The target is single-stranded DNA-binding protein from Gammaproteobacteria, which coats exposed DNA during replication and repair.

Target sequence: MAINVITVSGNLGKDCEQRWTPAGKAVASFSLPVKQGYGEHEKTSWVICKMFGAKAEKLPEHLKKGTKVTVIGEFVMEEWTDQNGSKRSAPVIIVNQLDFGGNQAGGQKPQTQQAPARNEPPMDFDYDVPF

Starting minibinder, 92 residues: HSFSYEDRRYFPEWLIYLEMQYRNGNMSIEEYIAENRDLIREFAALDAAGGEAGSEAYARFYNQLSEEERQFLRDQLREEREALAEAERLAQ

Computed backbone of the complex, before any changes:
């Protein structure tokens, strides 16, 4: 059995998305910016975190833009063919553990519609290849 | 939000998740087998060509099992076939 464990921390760039299968099972995903280096040489790599099971059912309501998390899971490159026939890939973490980093004592409860209408990370972000 | 055709990309990753939960001791062999089979059936139903994709996913799942685990699966499948055959007989 090969070793595959990845641990990263970051702040969500937009709200976690949740979906339900016809059988009523949940999946959820969000993207994290993973930083490397410092100063003018800092680089950001975006990875997609995917959740299944109880975490996918219960955690998305707490996973909003700006929320800090640490995830532990397995790394996989998701691959697909786009509409033009080009091969695409994206880095994915299959989440095993997730910890919230910090705190919301300030308690903002942003309503879904009070936010500025234009300012969200691009929705296509879920399929961006960081390279 | 409801599952769409494009959400089929979750399928291979969901199988990885189930294997993780089994390896970590969070599932019994019976739960692991049942969850994999339910998931494969559900994704096969969503995909018009699902027979081929479902067959490949099943083969990969099966090949990751030990021989004892494969025997569990074979026994379960036999019992299910017998139960289904009995149910069809009674419905006639």
């Amino acid at each position: 059995m090969a070793i595959n464990v990845i641990t990263v921390s970051g702040n969500l760039g937009k709200d976690c998305e949740q979906r339900w299968t016809p059988a009523g099972k949940a999946v959820a995903s969000f993207s994290l910016p993973v930083k490397q280096g410092y100063g003018e040489h800092e680089k950001t790599s975006w990875v997609i975190c995917k959740m299944f099971g109880a975490k996918a059912e219960k955690l998305p309501e707490h996973l909003k833009k700006g929320t800090k998390v640490t995830v532990i899971g397995e790394f996989v490159m998701e691959e697909w063919t786009d509409q033009n026939g080009s091969k695409r890939s994206a880095p994915v973490i299959i989440v095993n553990q997730l910890d919230f980093g910090g705190n919301q004592a300030g308690g903002q409860k942003p309503q879904t519609q009070q936010a500025p209408a234009r300012n969200e990370p691009p929705m296509d972000f879920d399929y961006d290849v960081p390279f | 939000h409801s599952f769409s055709y494009e959400d089929r990309r979750y399928f291979p990753e969901w199988l990885i998740y189930l294997e993780m939960q089994y390896r970590n001791g969070n599932m019994s062999i019976e739960e692991y087998i049942a969850e994999n089979r339910d998931l494969i059936r559900e994704f096969a139903a969503l995909d018009a060509a699902g027979g081929e994709a479902g067959s490949e996913a099943y083969a990969r799942f099966y090949n990751q099992l030990s021989e004892e685990e494969r025997q569990f699966l074979r026994d379960q499948l036999r019992e299910e076939r017998e139960a289904l055959a009995e149910a069809e007989r009674l419905a006639q």

The site lies mostly on the target's strands, where nonpolar V27, F52, V76 and I94 mix with charged R19, K25, K50 and E78. The binder meets it with an N-terminal loop and helices. Every structure and binding verdict here comes from computation, with nothing measured. Each variant is built from, and compared with, the best design so far, called the reference.

## Variant 1

What does E13F/L18Y/N36R do in the first two helices?

Result: It is predicted to boost binding and becomes the reference. Binder E13 pairs with target K50 but sits near the like-charged E78. F13 gives up that salt bridge and adds packing against target V76 and V92, plausibly a better match. Binder Y18 only grazes target K25, and R36 makes no lasting contact, though no replacement is tested alone.

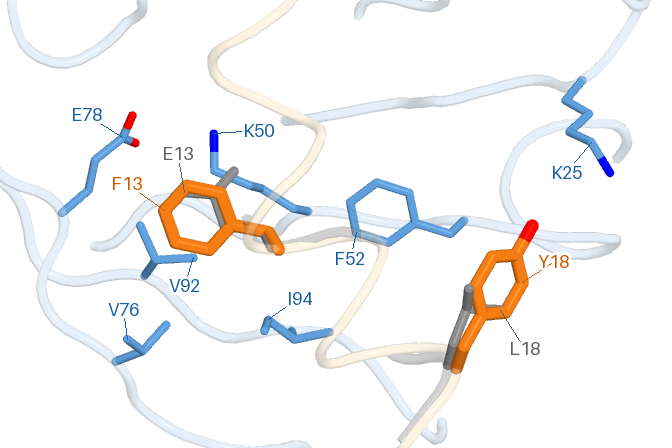
E13F/L18Y near target K25, K50, V76 and V92, with old side chains gray, new ones orange and target residues blue. These views use one predicted model apiece and draw its polar contacts as dashes; only those that persist from model to model count as bonds in the text.

## Variant 2

How does F3Y/E56D fare in the N-terminal loop and helix 3?

Result: The pair is predicted to diminish binding. Binder F3 lies against target R19, W20, T21 and V27, whereas Y3 here reaches only P22, and the loop's backbone hydrogen bonds to W20 disappear. The shorter D56 holds target T81 but loses W80.

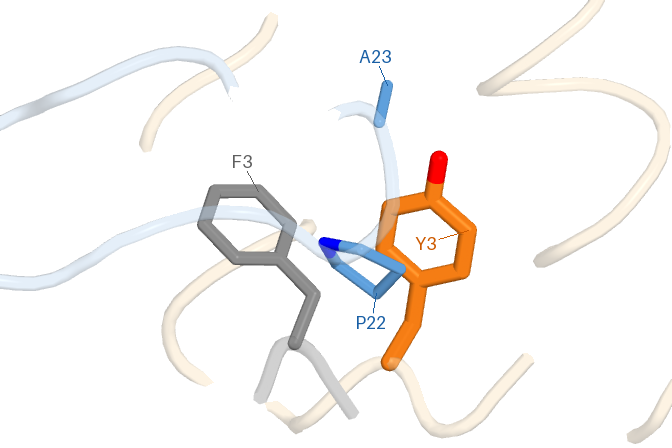
F3Y near target P22 and A23, with the old binder laid onto the new pose.

## Variant 3

What follows from M20Q/E52L/E56D?

Result: Predicted binding is about the same, so the reference stays. In helix 1, Q20 trades methionine's packing on target E74 and I94 for a hydrogen bond to the I94 backbone, perhaps an even exchange. Binder position 52 stays out of contact, and D56 keeps target W80 this time.

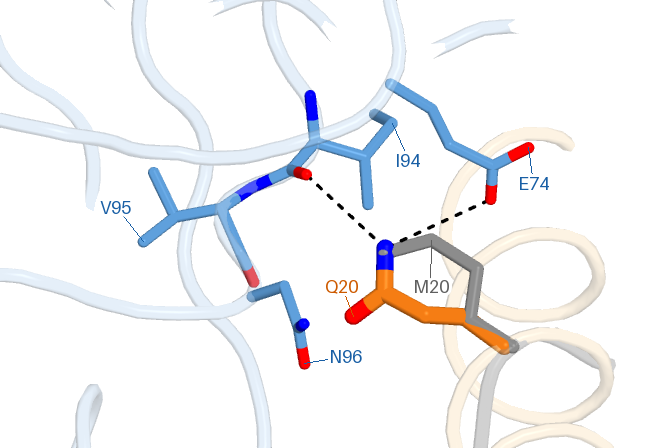
M20Q beside target E74, I94 and N96.

## Variant 4

How does helix 1 respond to D7S/Y17E?

Result: Binding is predicted to diminish sharply, and the binder cannot be placed reliably. In the reference, D7 pairs with target R19, and Y17 covers target F52, G53 and I94. Losing a salt bridge and putting charge on a nonpolar patch could both contribute.

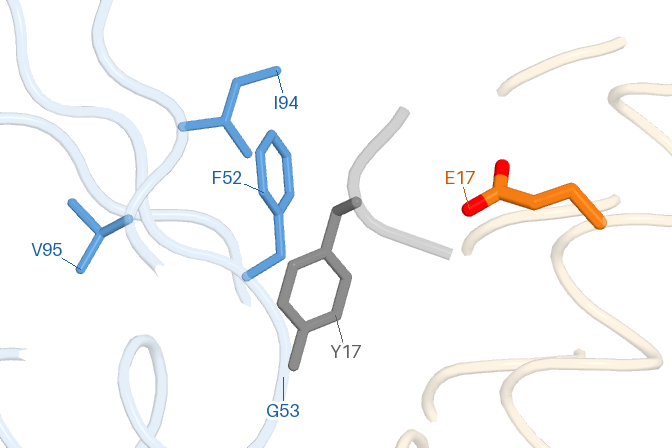
Y17E laid onto the reference pose, near target F52, G53 and I94.

## Variant 5

What happens with F3Y/Y10D?

Result: This combination is predicted to boost binding and is carried forward as the reference. Y3 keeps phenylalanine's contacts and adds target P22. In helix 1, D10 exchanges tyrosine's packing for a salt bridge with target K50, despite nearby E78. F3Y also appears in variant 2, so its effect may depend on the accompanying replacement.

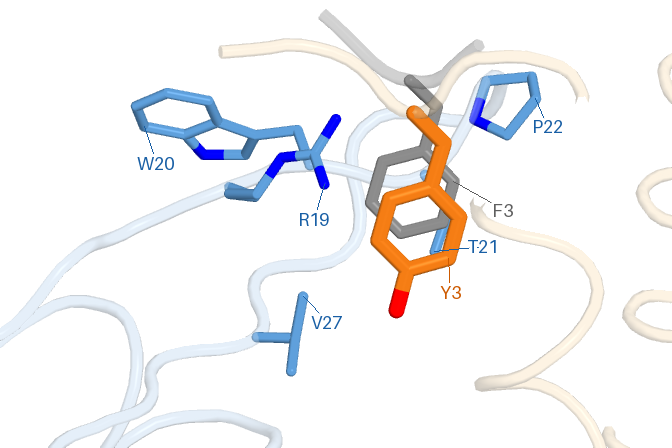
F3Y among target R19, W20, T21, P22 and V27.

## Variant 6

Does D7L/D10E change anything?

Result: Binding is predicted to hold roughly level, and the reference stands. L7 gives up the salt bridge to target R19 and rests on T21. The longer E10 still pairs with target K50 and also reaches V27, so new packing may offset the lost charge pair.

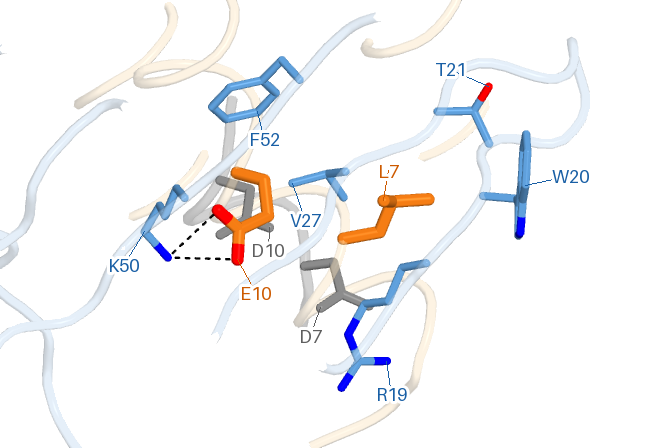
D7L/D10E near target R19, T21, V27 and K50.

## Variant 7

What is the effect of H1M/R9V?

Result: These replacements are predicted to diminish binding. M1 loses histidine's backbone hydrogen bond to target W20. Binder R9 pairs with target E78 and leans on W80, while the short, uncharged valine merely brushes E78.

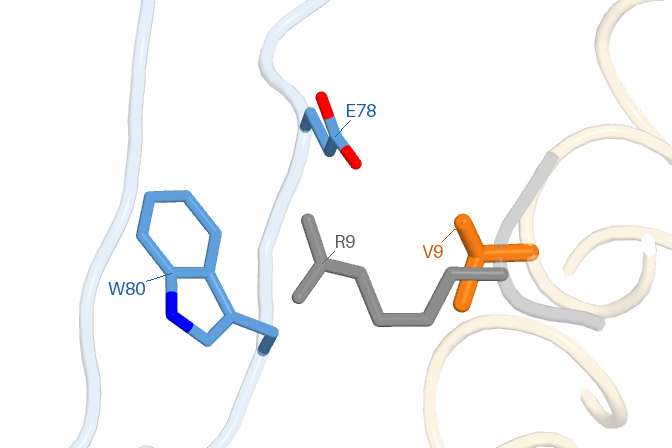
R9V beside target E78 and W80.

## Variant 8

Where does F13N/W14S/E35D lead?

Result: It is predicted to diminish binding greatly, leaving no dependable model of the complex. Binder F13 and W14 together cover target V27, F52, V76 and I94, which small polar groups probably cannot do. D35 also shortens the acid that pairs with target K25.

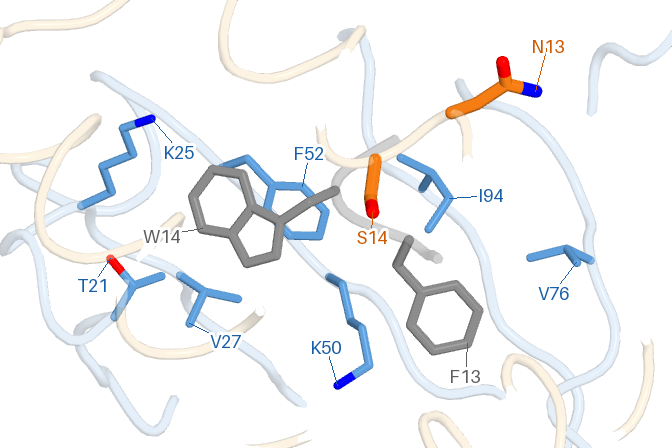
F13N/W14S laid onto the reference pose, near target V27, F52, V76 and I94.

## Variant 9

What about Y3H/R9W/E56L?

Result: Predicted binding diminishes steeply. All three positions lose steady contact: Y3's with the target strand around W20, R9's with target E78 and W80, and E56's with target W80 and T81. Tryptophan cannot supply arginine's charge, nor leucine glutamate's hydrogen bonds, but the costs cannot be separated.

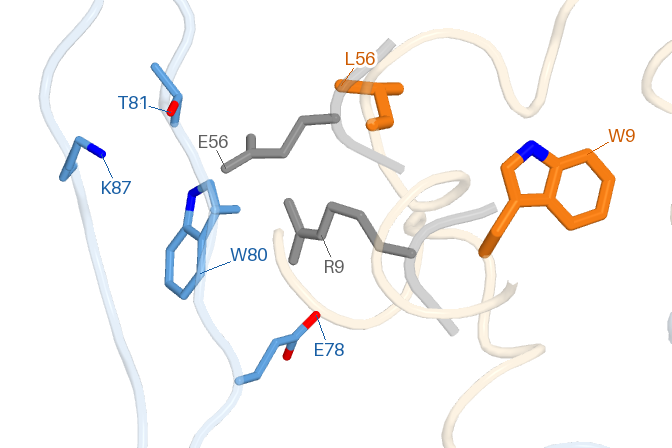
R9W/E56L near target E78, W80 and T81.

## Variant 10

How does F13L/R60P compare?

Result: The variant is predicted to diminish binding. L13 touches target F52 but loses phenylalanine's reach to V76 and V92. P60 drops arginine's salt bridge with target E79 and may distort helix 3, where binder E56 slips off target W80.

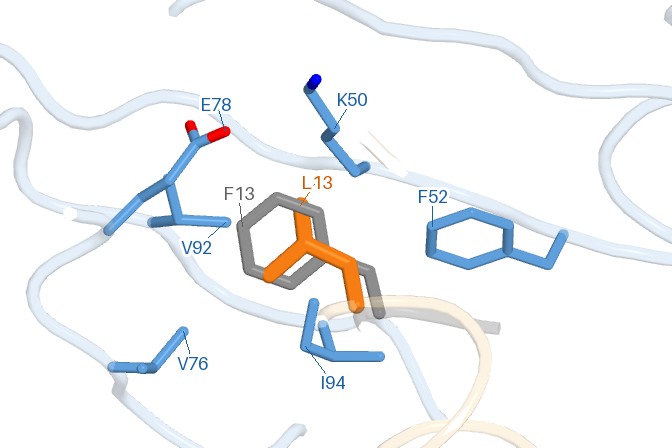
F13L among target F52, V76, V92 and I94.

## Variant 11

What does H1T/W14Q bring?

Result: Diminished binding is the prediction. Binder W14 spans target T21, K25, A26, V27 and F52, while glutamine, lacking the broad ring, retains only F52. T1 also loses the backbone bond to target W20.

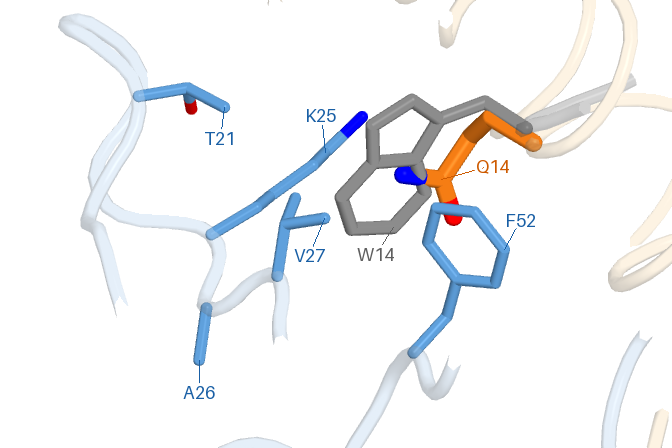
W14Q beside target T21, K25, A26, V27 and F52.

## Variant 12

How does Y3S/Y18W play out?

Result: It is predicted to diminish binding substantially, and the binder shifts. Serine skims target R19 where tyrosine lies along the whole segment, suggesting a lost anchor. W18 lacks the hydroxyl of Y18, and the hydrogen bond to target K25 goes.

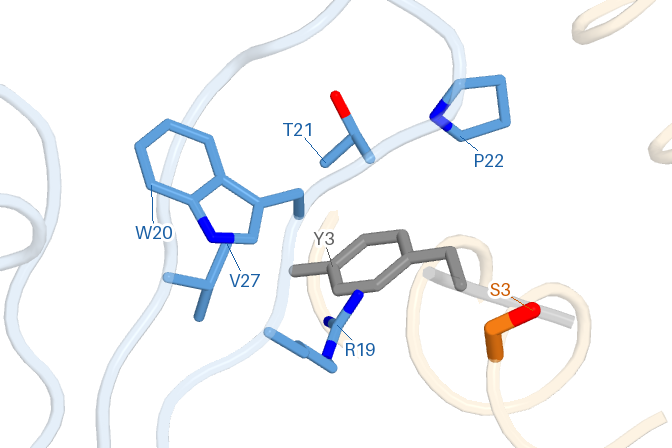
Y3S near target R19, W20, T21, P22 and V27.

## Variant 13

What if D10Y/F13D swaps the places of an acid and a ring?

Result: Binding is predicted to diminish severely, with no trustworthy placement. Y10 removes the charge that pairs with target K50, though earlier references tolerate this tyrosine. D13 is the likelier culprit, bringing an acid toward target E78 and the nonpolar patch under phenylalanine.

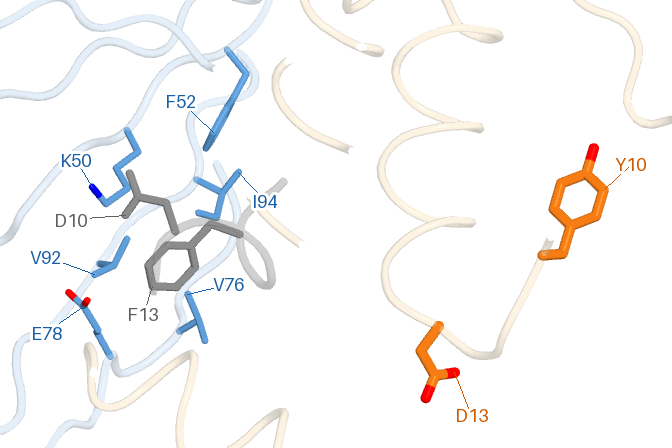
D10Y/F13D laid onto the reference pose, near target K50, V76, E78 and I94.

## Variant 14

What comes of R9W/E42V?

Result: The pair is predicted to diminish binding markedly, and the binder's position becomes uncertain. Tryptophan cannot keep R9's salt bridge with target E78. In helix 2, valine cannot reproduce E42's hydrogen bonds to target T21 and A23. Either loss could matter.

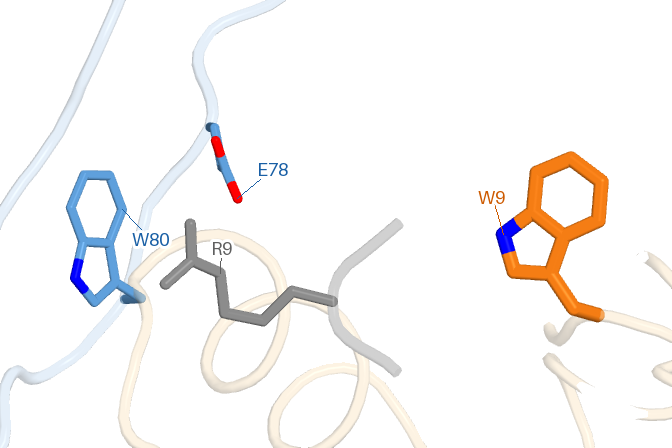
R9W laid onto the reference pose, beside target E78 and W80.

## Variant 15

How does the interface take F13H/R23I/L46W?

Result: Greatly diminished binding is predicted, with no reliable contacts to explain it. H13 is more polar than phenylalanine, I23 removes the charge paired with target E74, and W46 may crowd target P22, where leucine fits.

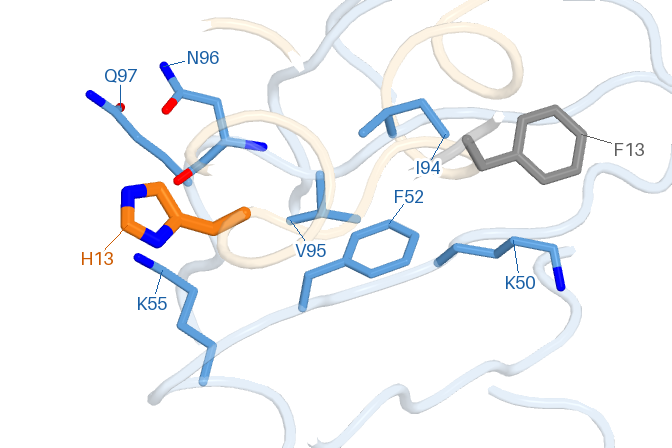
F13H laid onto the reference pose, near target K50, F52 and I94.

## Variant 16

What does R9M/F13D do?

Result: It is predicted to diminish binding sharply. D13 gains a salt bridge with target K50 but loses V76 and V92 and sits near E78. M9 packs against target E78 and W80 without arginine's charge, so repulsion between the acids may compound the lost packing.

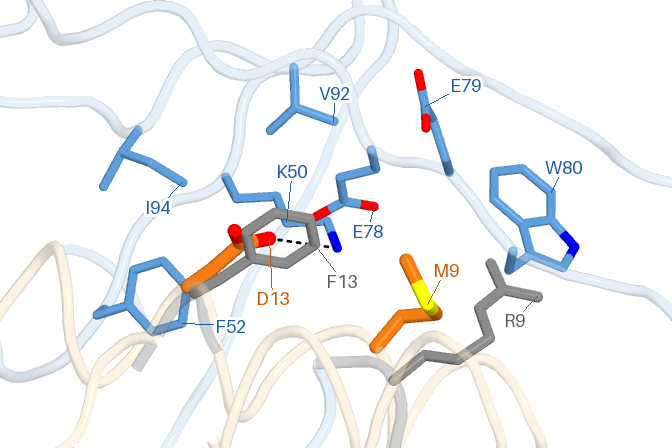
R9M/F13D among target K50, F52, E78, W80 and I94.

## Variant 17

How does Y3R/E19S perform?

Result: Predicted binding diminishes by a wide margin. R3 keeps none of tyrosine's contacts around target W20, and the binder moves. Binder position 19 has no steady contact before or after, which points to the lost ring without proving it responsible.

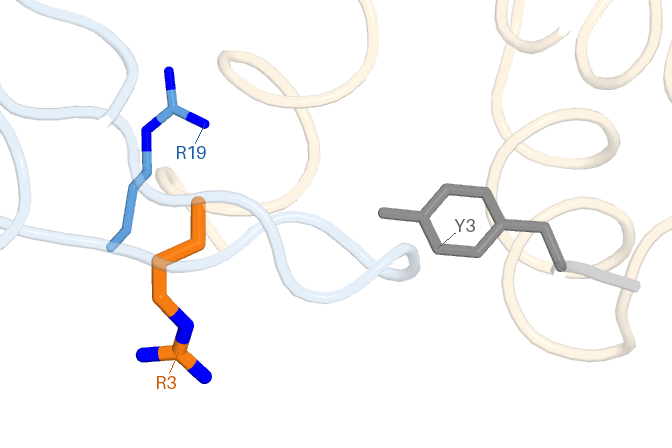
Y3R near target R19, with the old binder laid onto the new pose.

## The resulting design

Variant 5 is the overall best. It carries F3Y/Y10D/E13F/L18Y/N36R, a set predicted to boost binding greatly over the start, and its interface is modelled with confidence.

Final sequence: HSYSYEDRRDFPFWLIYYEMQYRNGNMSIEEYIAERRDLIREFAALDAAGGEAGSEAYARFYNQLSEEERQFLRDQLREEREALAEAERLAQ

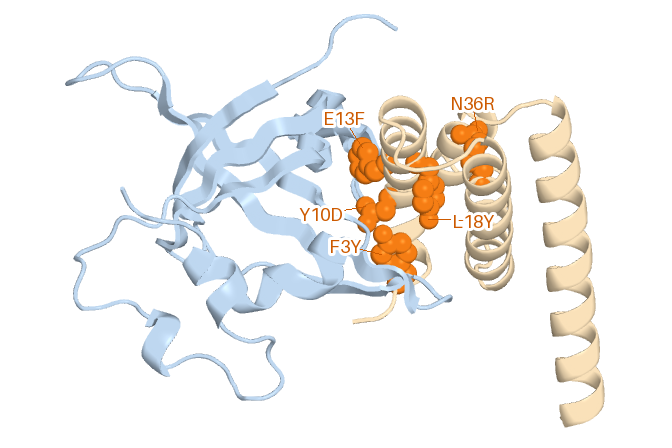
The final complex, with the target pale blue, the binder pale orange and side chains that differ from the start as orange spheres.

## What this target wants

The predictions favor three aromatic anchors on the binder: tyrosine or phenylalanine at position 3 along target R19 to T21, phenylalanine at 13 over target V76, V92 and I94, and tryptophan at 14 across target V27 and F52.

Around these, they favor complementary polar groups: binder R9 and R60 facing target E78 and E79, an acid at binder position 10 for target K50, and hydrogen-bond acceptors at binder positions 42 and 56. Binder positions 7 and 20 appear more forgiving.

They disfavor small or charged replacements for the anchors, especially an acid at 13, along with variants that remove R9's charge or the loop's backbone pairing with target W20. Because every variant combines replacements, each single-position preference remains an inference.